Designing a nanobody against a Tenacibaculum DUF4174 protein

How do you grip a surface where acids, bases and greasy side chains sit together, many of them on loops? Covering the nonpolar groups is favorable, but every charge taken out of water needs a partner. That is the problem posed by our target, a DUF4174 domain-containing protein from an unclassified Tenacibaculum.

Here is the target sequence: MKNTVLIILFLAGIHQMFSQELDLPEYEWKNRVVLIITNGNSSLRKQQLYELHSSLREFEERKLAFFEIQPQRYRRISLKLKTENQDNWIYSEQPYEKYKSKKSKFKVLLIGLDGGIKNKRTKKIFTQKELFSIIDGMPMRRRELKRNH

And here is our starting binder, a nanobody: QVQLVESGGGLVQAGGSLRLSCAASGRTSSIERMGWFRQAQGKEREFVATILLSDGRTYYTNSVKGRFTISRDDATNTVYLQMNSLKPEDTAIYYCAARTRPRIDSNGLDSATIYWGQGTQVTVSS

Computed backbone of the complex, before any changes:
Amino acid sequence: MKNTVLIILFLAGIHQMFSQELDLPEYEWKNRVVLIITNGNSSLRKQQLYELHSSLREFEERKLAFFEIQPQRYRRISLKLKTENQDNWIYSEQPYEKYKSKKSKFKVLLIGLDGGIKNKRTKKIFTQKELFSIIDGMPMRRRELKRNH
Amino acid sequence: QVQLVESGGGLVQAGGSLRLSCAASGRTSSIERMGWFRQAQGKEREFVATILLSDGRTYYTNSVKGRFTISRDDATNTVYLQMNSLKPEDTAIYYCAARTRPRIDSNGLDSATIYWGQGTQVTVSS
Repeated sequence: MKNTVLIILFLAGIHQMFSQELDLPEYEWKNRVVLIITNGNSSLRKQQLYELHSSLREFEERKLAFFEIQPQRYRRISLKLKTENQDNWIYSEQPYEKYKSKKSKFKVLLIGLDGGIKNKRTKKIFTQKELFSIIDGMPMRRRELKRNH
Repeated sequence: QVQLVESGGGLVQAGGSLRLSCAASGRTSSIERMGWFRQAQGKEREFVATILLSDGRTYYTNSVKGRFTISRDDATNTVYLQMNSLKPEDTAIYYCAARTRPRIDSNGLDSATIYWGQGTQVTVSS
């Protein structure tokens, strides 16, 4: 009995580790997703993370979810805490290998509600203003705005 | 060119069940995933469930987990939505959707197409 419970909990723990892989289809039609893919602590990484320090209401209104992906780990960024002080990493190489840039240590992807990649940056960040402008031009976002006005 | 035809909607009492069907025809070999959306009067169209045709993984919006099951018939390009324990809040027009396999352009951006059915009404009376 006790050994069976420990084995089940251990297997459930292993399953939970693998089920913690970044599974973007789970977010389709729930969130617009920004993937911040970094290798090292570049100036671009620091600047991009800094853009997340404010505008929580505007990010939530647009259903934005932010993830940072590094070679051996990734995280969902909490918009309520300072991004650089969060310790919620999930250790896995899979997301970086899937989304990495072959030539750059910095890449940001904007993914729409339909799961499609709508915009990409490797040599500069997305500012808050740019993110909002791009999203507000999307068909699904225009529909959301018309309902509220 | 993909055409989607929904069926199986109707009126049902709260706690009851319905099974929706969506048959895909035309150039169906390019379809990567199929799913169900719903739109209640005065609300935005919302995601209900999707199934990935490559490996059968399924995804649900939180409000339907444990009550709705999406499935497919591999031979006929048909997906089903089994809706159990229906609530008045489930009243909506239900739309089938199919998304093609993305074609990544030279800029690394997706160019996938989403096809929609015409919808089938589900009404759950209390």

Numbering runs sequentially along each chain. Every structure and binding outcome here comes from computation rather than measurement. Each variant is built on the running best, and only improvements are carried forward.

We begin with G108H in the binder's CDR3, where glycine grazes the target's Ile117 and Lys120. Predicted binding goes down against the starting design. The variant has no reliable pose, so we can only guess that the loop needs glycine's small size or flexibility.

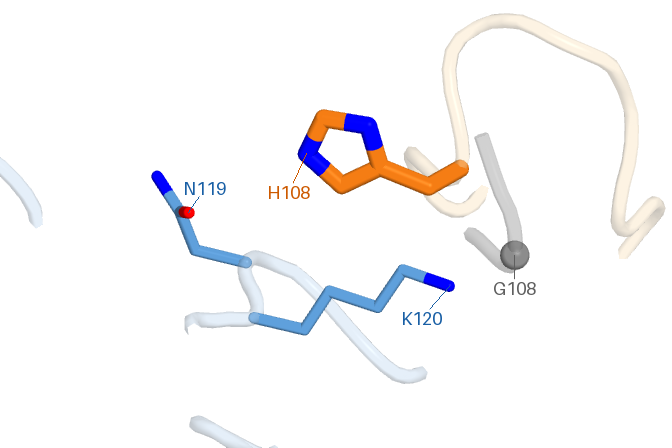
G108H near target Asn119 and Lys120, with the old side chain in gray, the new one in orange and target residues in blue. Dashes in these pictures mark polar contacts in a single prediction; the text follows the consensus of the predictions, so the two can differ.

Next, R99L+G108Q changes that glycine along with Arg99, which forms a salt bridge with target Glu28 and a hydrogen bond to the backbone of Asp114. The short version: we expect worse binding. No dependable pose emerges, and either the lost charge pair or the lost glycine could be responsible.

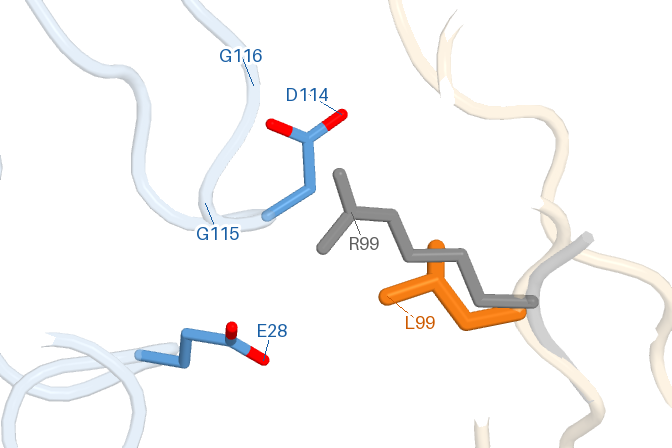
R99L laid onto the earlier design's pose, with target Glu28, Asp114, Gly115 and Gly116.

Y59H, in CDR2, replaces a tyrosine that hydrogen-bonds to target Asp23 and lies against Asp23, Pro25 and Glu26. Introduced into this binder, it is a large predicted improvement, and we keep it. The histidine rests on Glu26, and the pose shifts. Binder Arg33 gains a hydrogen bond to the target's Pro25 backbone and contact with Trp29, while binder Phe37 reaches target Met140. That new seating may outweigh the salt bridge lost between binder Glu44 and target Lys63.

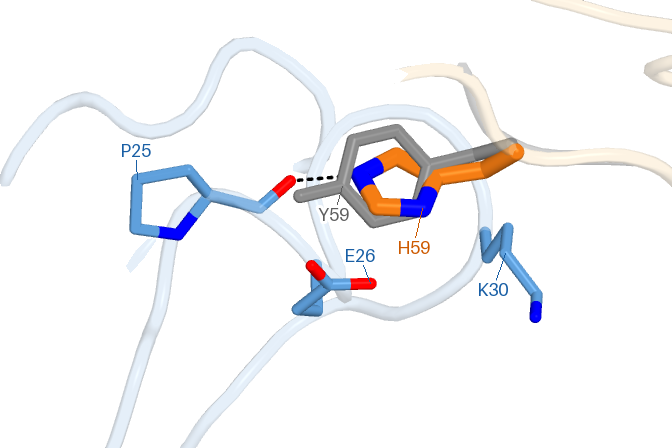
Y59H with target Pro25, Glu26 and Lys30, the earlier binder laid onto the variant's pose.

Now take T50S+D110E. Binder Thr50 sits against target Trp29, while binder Asp110 lies on target Gly116 and Ile117, with backbone hydrogen bonds to Ile117 and Lys118. Modelled binding goes up, and both substitutions join the running best. The serine still touches Trp29, and the longer glutamate adds a hydrogen bond to the Ile117 backbone. Backbone hydrogen bonds also appear from binder Tyr60 to target Lys30 and from binder Ala112 to target Asp114. These bonds plausibly help, though we cannot credit either substitution alone.

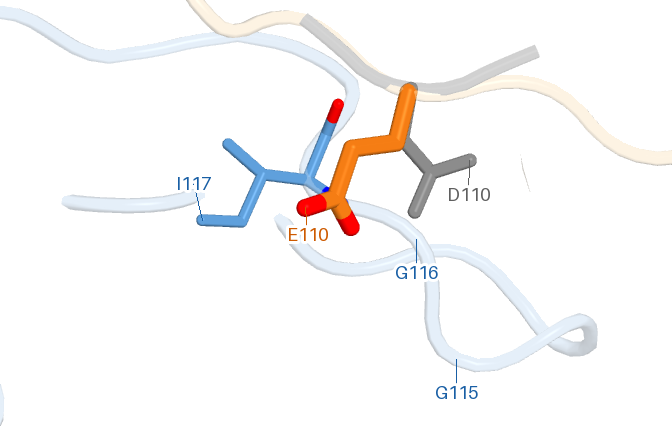
D110E with target Gly115, Gly116 and Ile117.

L52Y+G108T alters two light contacts, the leucine's with target Pro25 and the glycine's with Ile117 and Lys120. In short, the prediction is far worse binding. The variant cannot be placed with confidence. Both residues grow, so crowding is one possible cause.

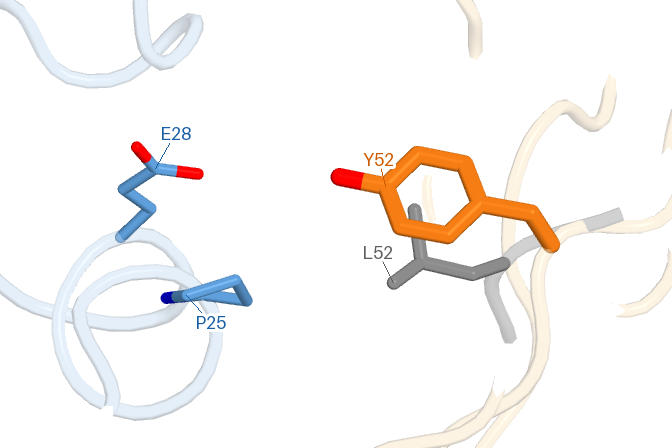
L52Y with target Pro25 and Glu28.

In R57K+L109P, the original arginine pairs with target Asp23 and touches Pro25, and the leucine lies along target Lys118, Asn119 and Lys120. Together, the substitutions are a large setback for predicted binding. There is no trustworthy pose to inspect, but proline could distort CDR3, and lysine offers fewer hydrogen bonds than arginine.

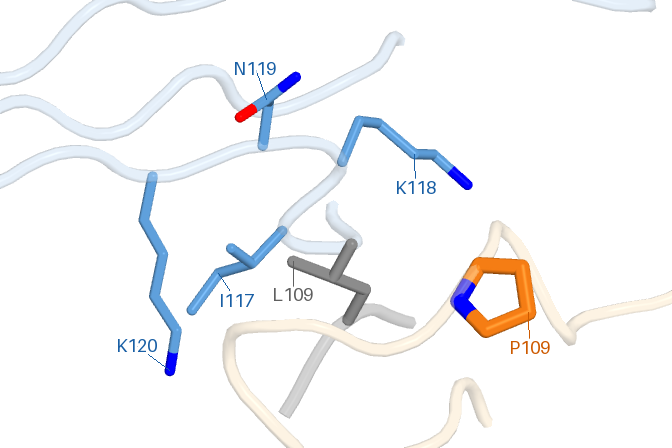
L109P laid onto the earlier design's pose, with target Ile117, Lys118, Asn119 and Lys120.

R33Q+I114P brings us to CDR1. Binder Arg33 forms a salt bridge with target Glu28 besides its contacts with Pro25 and Trp29, and binder Ile114, in CDR3, leans on target Met140. Computed binding falls far below the running best. The pose is uncertain, but neutral glutamine cannot replace the charge pair, and proline may strain the loop.

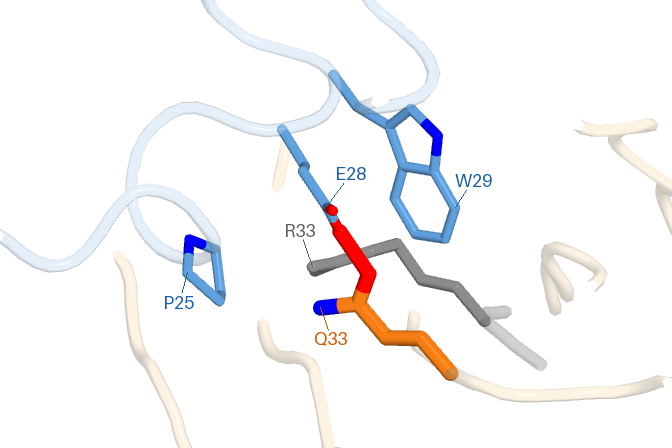
R33Q with target Pro25, Glu28 and Trp29.

R33L+R57M puts nonpolar side chains in place of the arginines paired with target Glu28 and Asp23. The short version: much weaker predicted binding. No convincing pose is found, perhaps because both acids lose a positive partner.

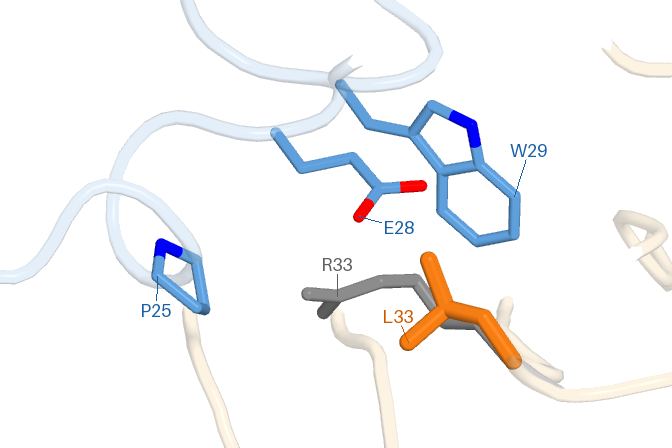
R33L laid onto the earlier design's pose, with target Pro25, Glu28 and Trp29.

M34I+G35F changes two CDR1 neighbors that only brush target Trp29. In this binder, the pair is a large predicted setback. Without a reliable pose, we can only suspect that a phenyl ring crowds the tryptophan, or that the substitutions disturb the nanobody's own fold.

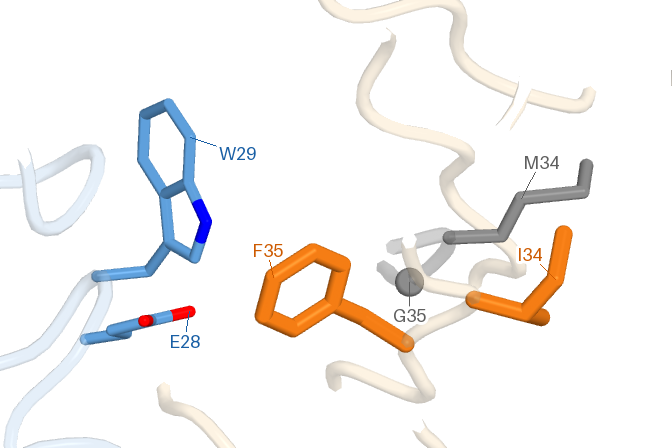
M34I+G35F with target Glu28 and Trp29.

A112G removes a methyl group from the CDR3 residue whose backbone bonds to target Asp114. Predicted binding stays about flat, so alanine remains. The glycine merely skims target Asp114 and Lys118, suggesting that this hydrogen bond contributes little.

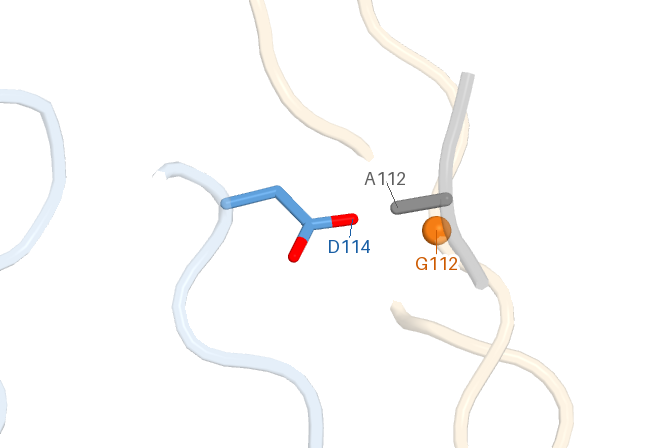
A112G with target Asp114.

M34I+I114F revisits the methionine near target Trp29 and the isoleucine on target Met140. Put briefly, we expect far worse binding. Binder Ile34 still hardly meets Trp29, while Phe114 touches target Trp29, Asp114 and Met140. However, binder Arg33 loses its bond to target Pro25, and binder Leu109 leaves target Lys120. The larger ring may displace useful contacts, although M34I could also be responsible.

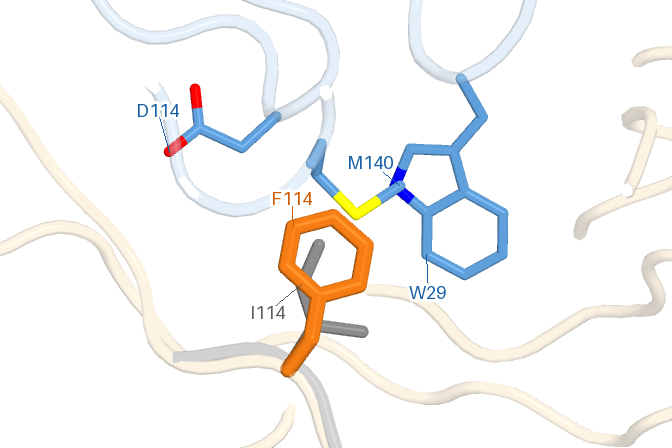
I114F with target Trp29, Asp114 and Met140.

With L52I+H59Y, we change the leucine that grazes target Pro25 and return the histidine, now against Pro25 and Glu26, to tyrosine. This is a predicted improvement, and it becomes the running best. The isoleucine settles against Pro25, and the tyrosine covers Asp23, Pro25 and Glu26, hydrogen-bonding to Asp23 again. Remember that removing this tyrosine helped earlier. Its value may depend on the pose and its neighbors, or the isoleucine may supply the gain.

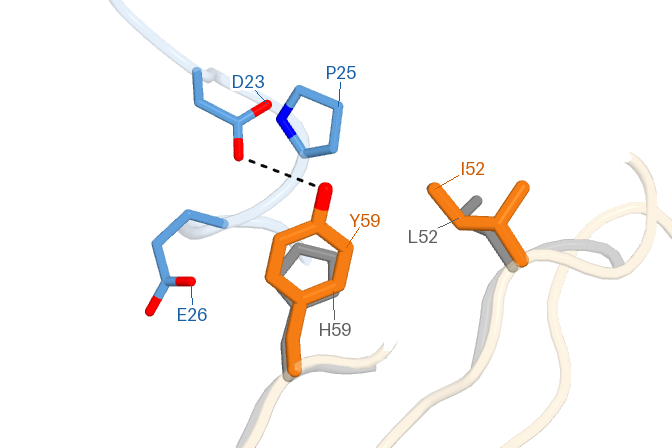
L52I+H59Y with target Asp23, Pro25 and Glu26.

S50D places an acid where serine touches target Trp29. Modelled binding drops sharply against the running best. The aspartate hydrogen-bonds to Trp29, but binder Arg33 loses contact with that ring, and binder Phe37 leaves target Met140. One hydrogen bond probably cannot pay for burying a charge and loosening the surrounding packing.

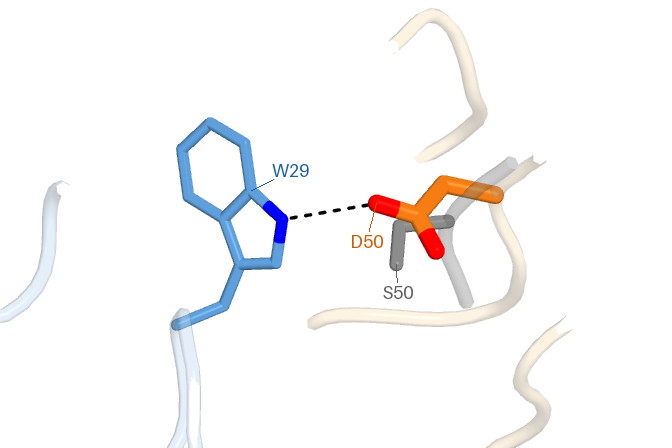
S50D with target Trp29.

Y59R+E110H replaces the tyrosine bonded to target Asp23 and the glutamate bonded to target Ile117 and Lys118. The short version: far poorer predicted binding. No pose is secure enough to explain why, though two separate hydrogen-bonding sites change at once.

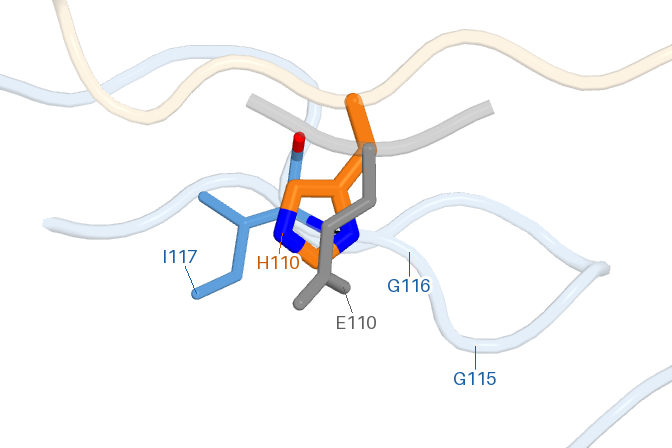
E110H with target Gly115, Gly116 and Ile117.

R33I+R57K changes the arginines paired with target Glu28 and Asp23. Introduced here, it is a setback for computed binding. The lysine keeps the Asp23 salt bridge. The isoleucine still touches Glu28 and Trp29 but makes neither the salt bridge nor the bond to the Pro25 backbone. That loss is a plausible cause, although the substitutions are not tested separately.

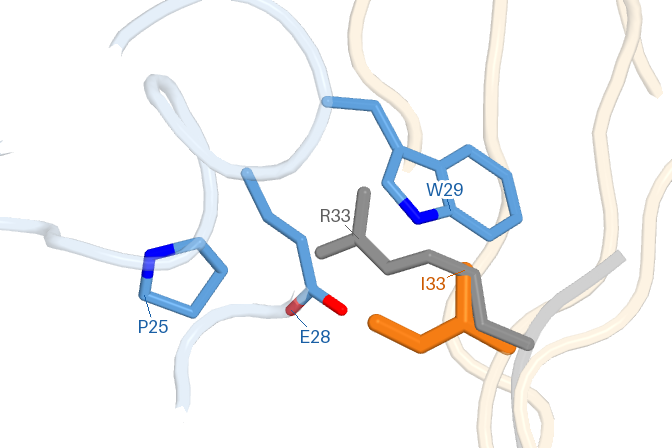
R33I with target Pro25, Glu28 and Trp29.

Our overall best carries T50S+L52I+D110E, with position 59 back at tyrosine. It is predicted to bind far better than the start, and its interface is modelled with confidence.

Here is its sequence: QVQLVESGGGLVQAGGSLRLSCAASGRTSSIERMGWFRQAQGKEREFVASIILSDGRTYYTNSVKGRFTISRDDATNTVYLQMNSLKPEDTAIYYCAARTRPRIDSNGLESATIYWGQGTQVTVSS

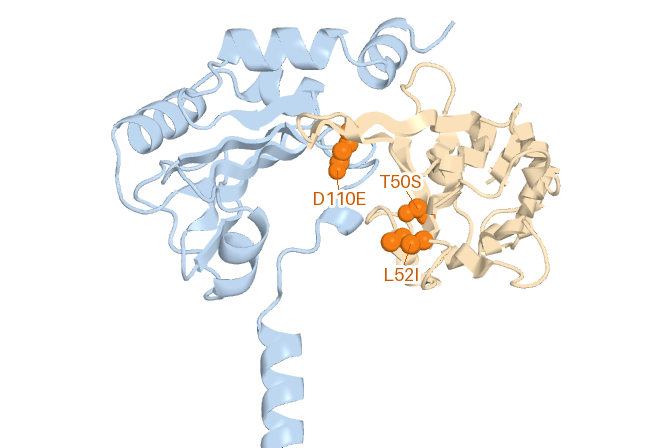
The whole final complex, with the target in pale blue, the binder in pale orange and the side chains that differ from the start as orange spheres.

So what does this target want? The predictions favor positive partners for its acids, with binder Arg33 and Arg99 at target Glu28 and binder Arg57 at target Asp23. They favor surrounding target Trp29 with the binder's Phe37, Phe47 and a small, neutral Ser50, while binder Phe37 and Ile114 cover target Met140. Binder Ile52 and Tyr59 together suit the patch around target Pro25, though histidine at 59 also serves in an earlier setting. In CDR3, Leu109 and Glu110 supply packing and hydrogen bonds along the target from Gly116 to Lys120.

The predictions disfavor an acid at binder position 50 and every replacement tried for Gly108. With less certainty, since the substitutions come in pairs, they also argue against removing the interface arginines, putting proline at 109 or 114, and adding aromatic bulk at 35, 52 or 114.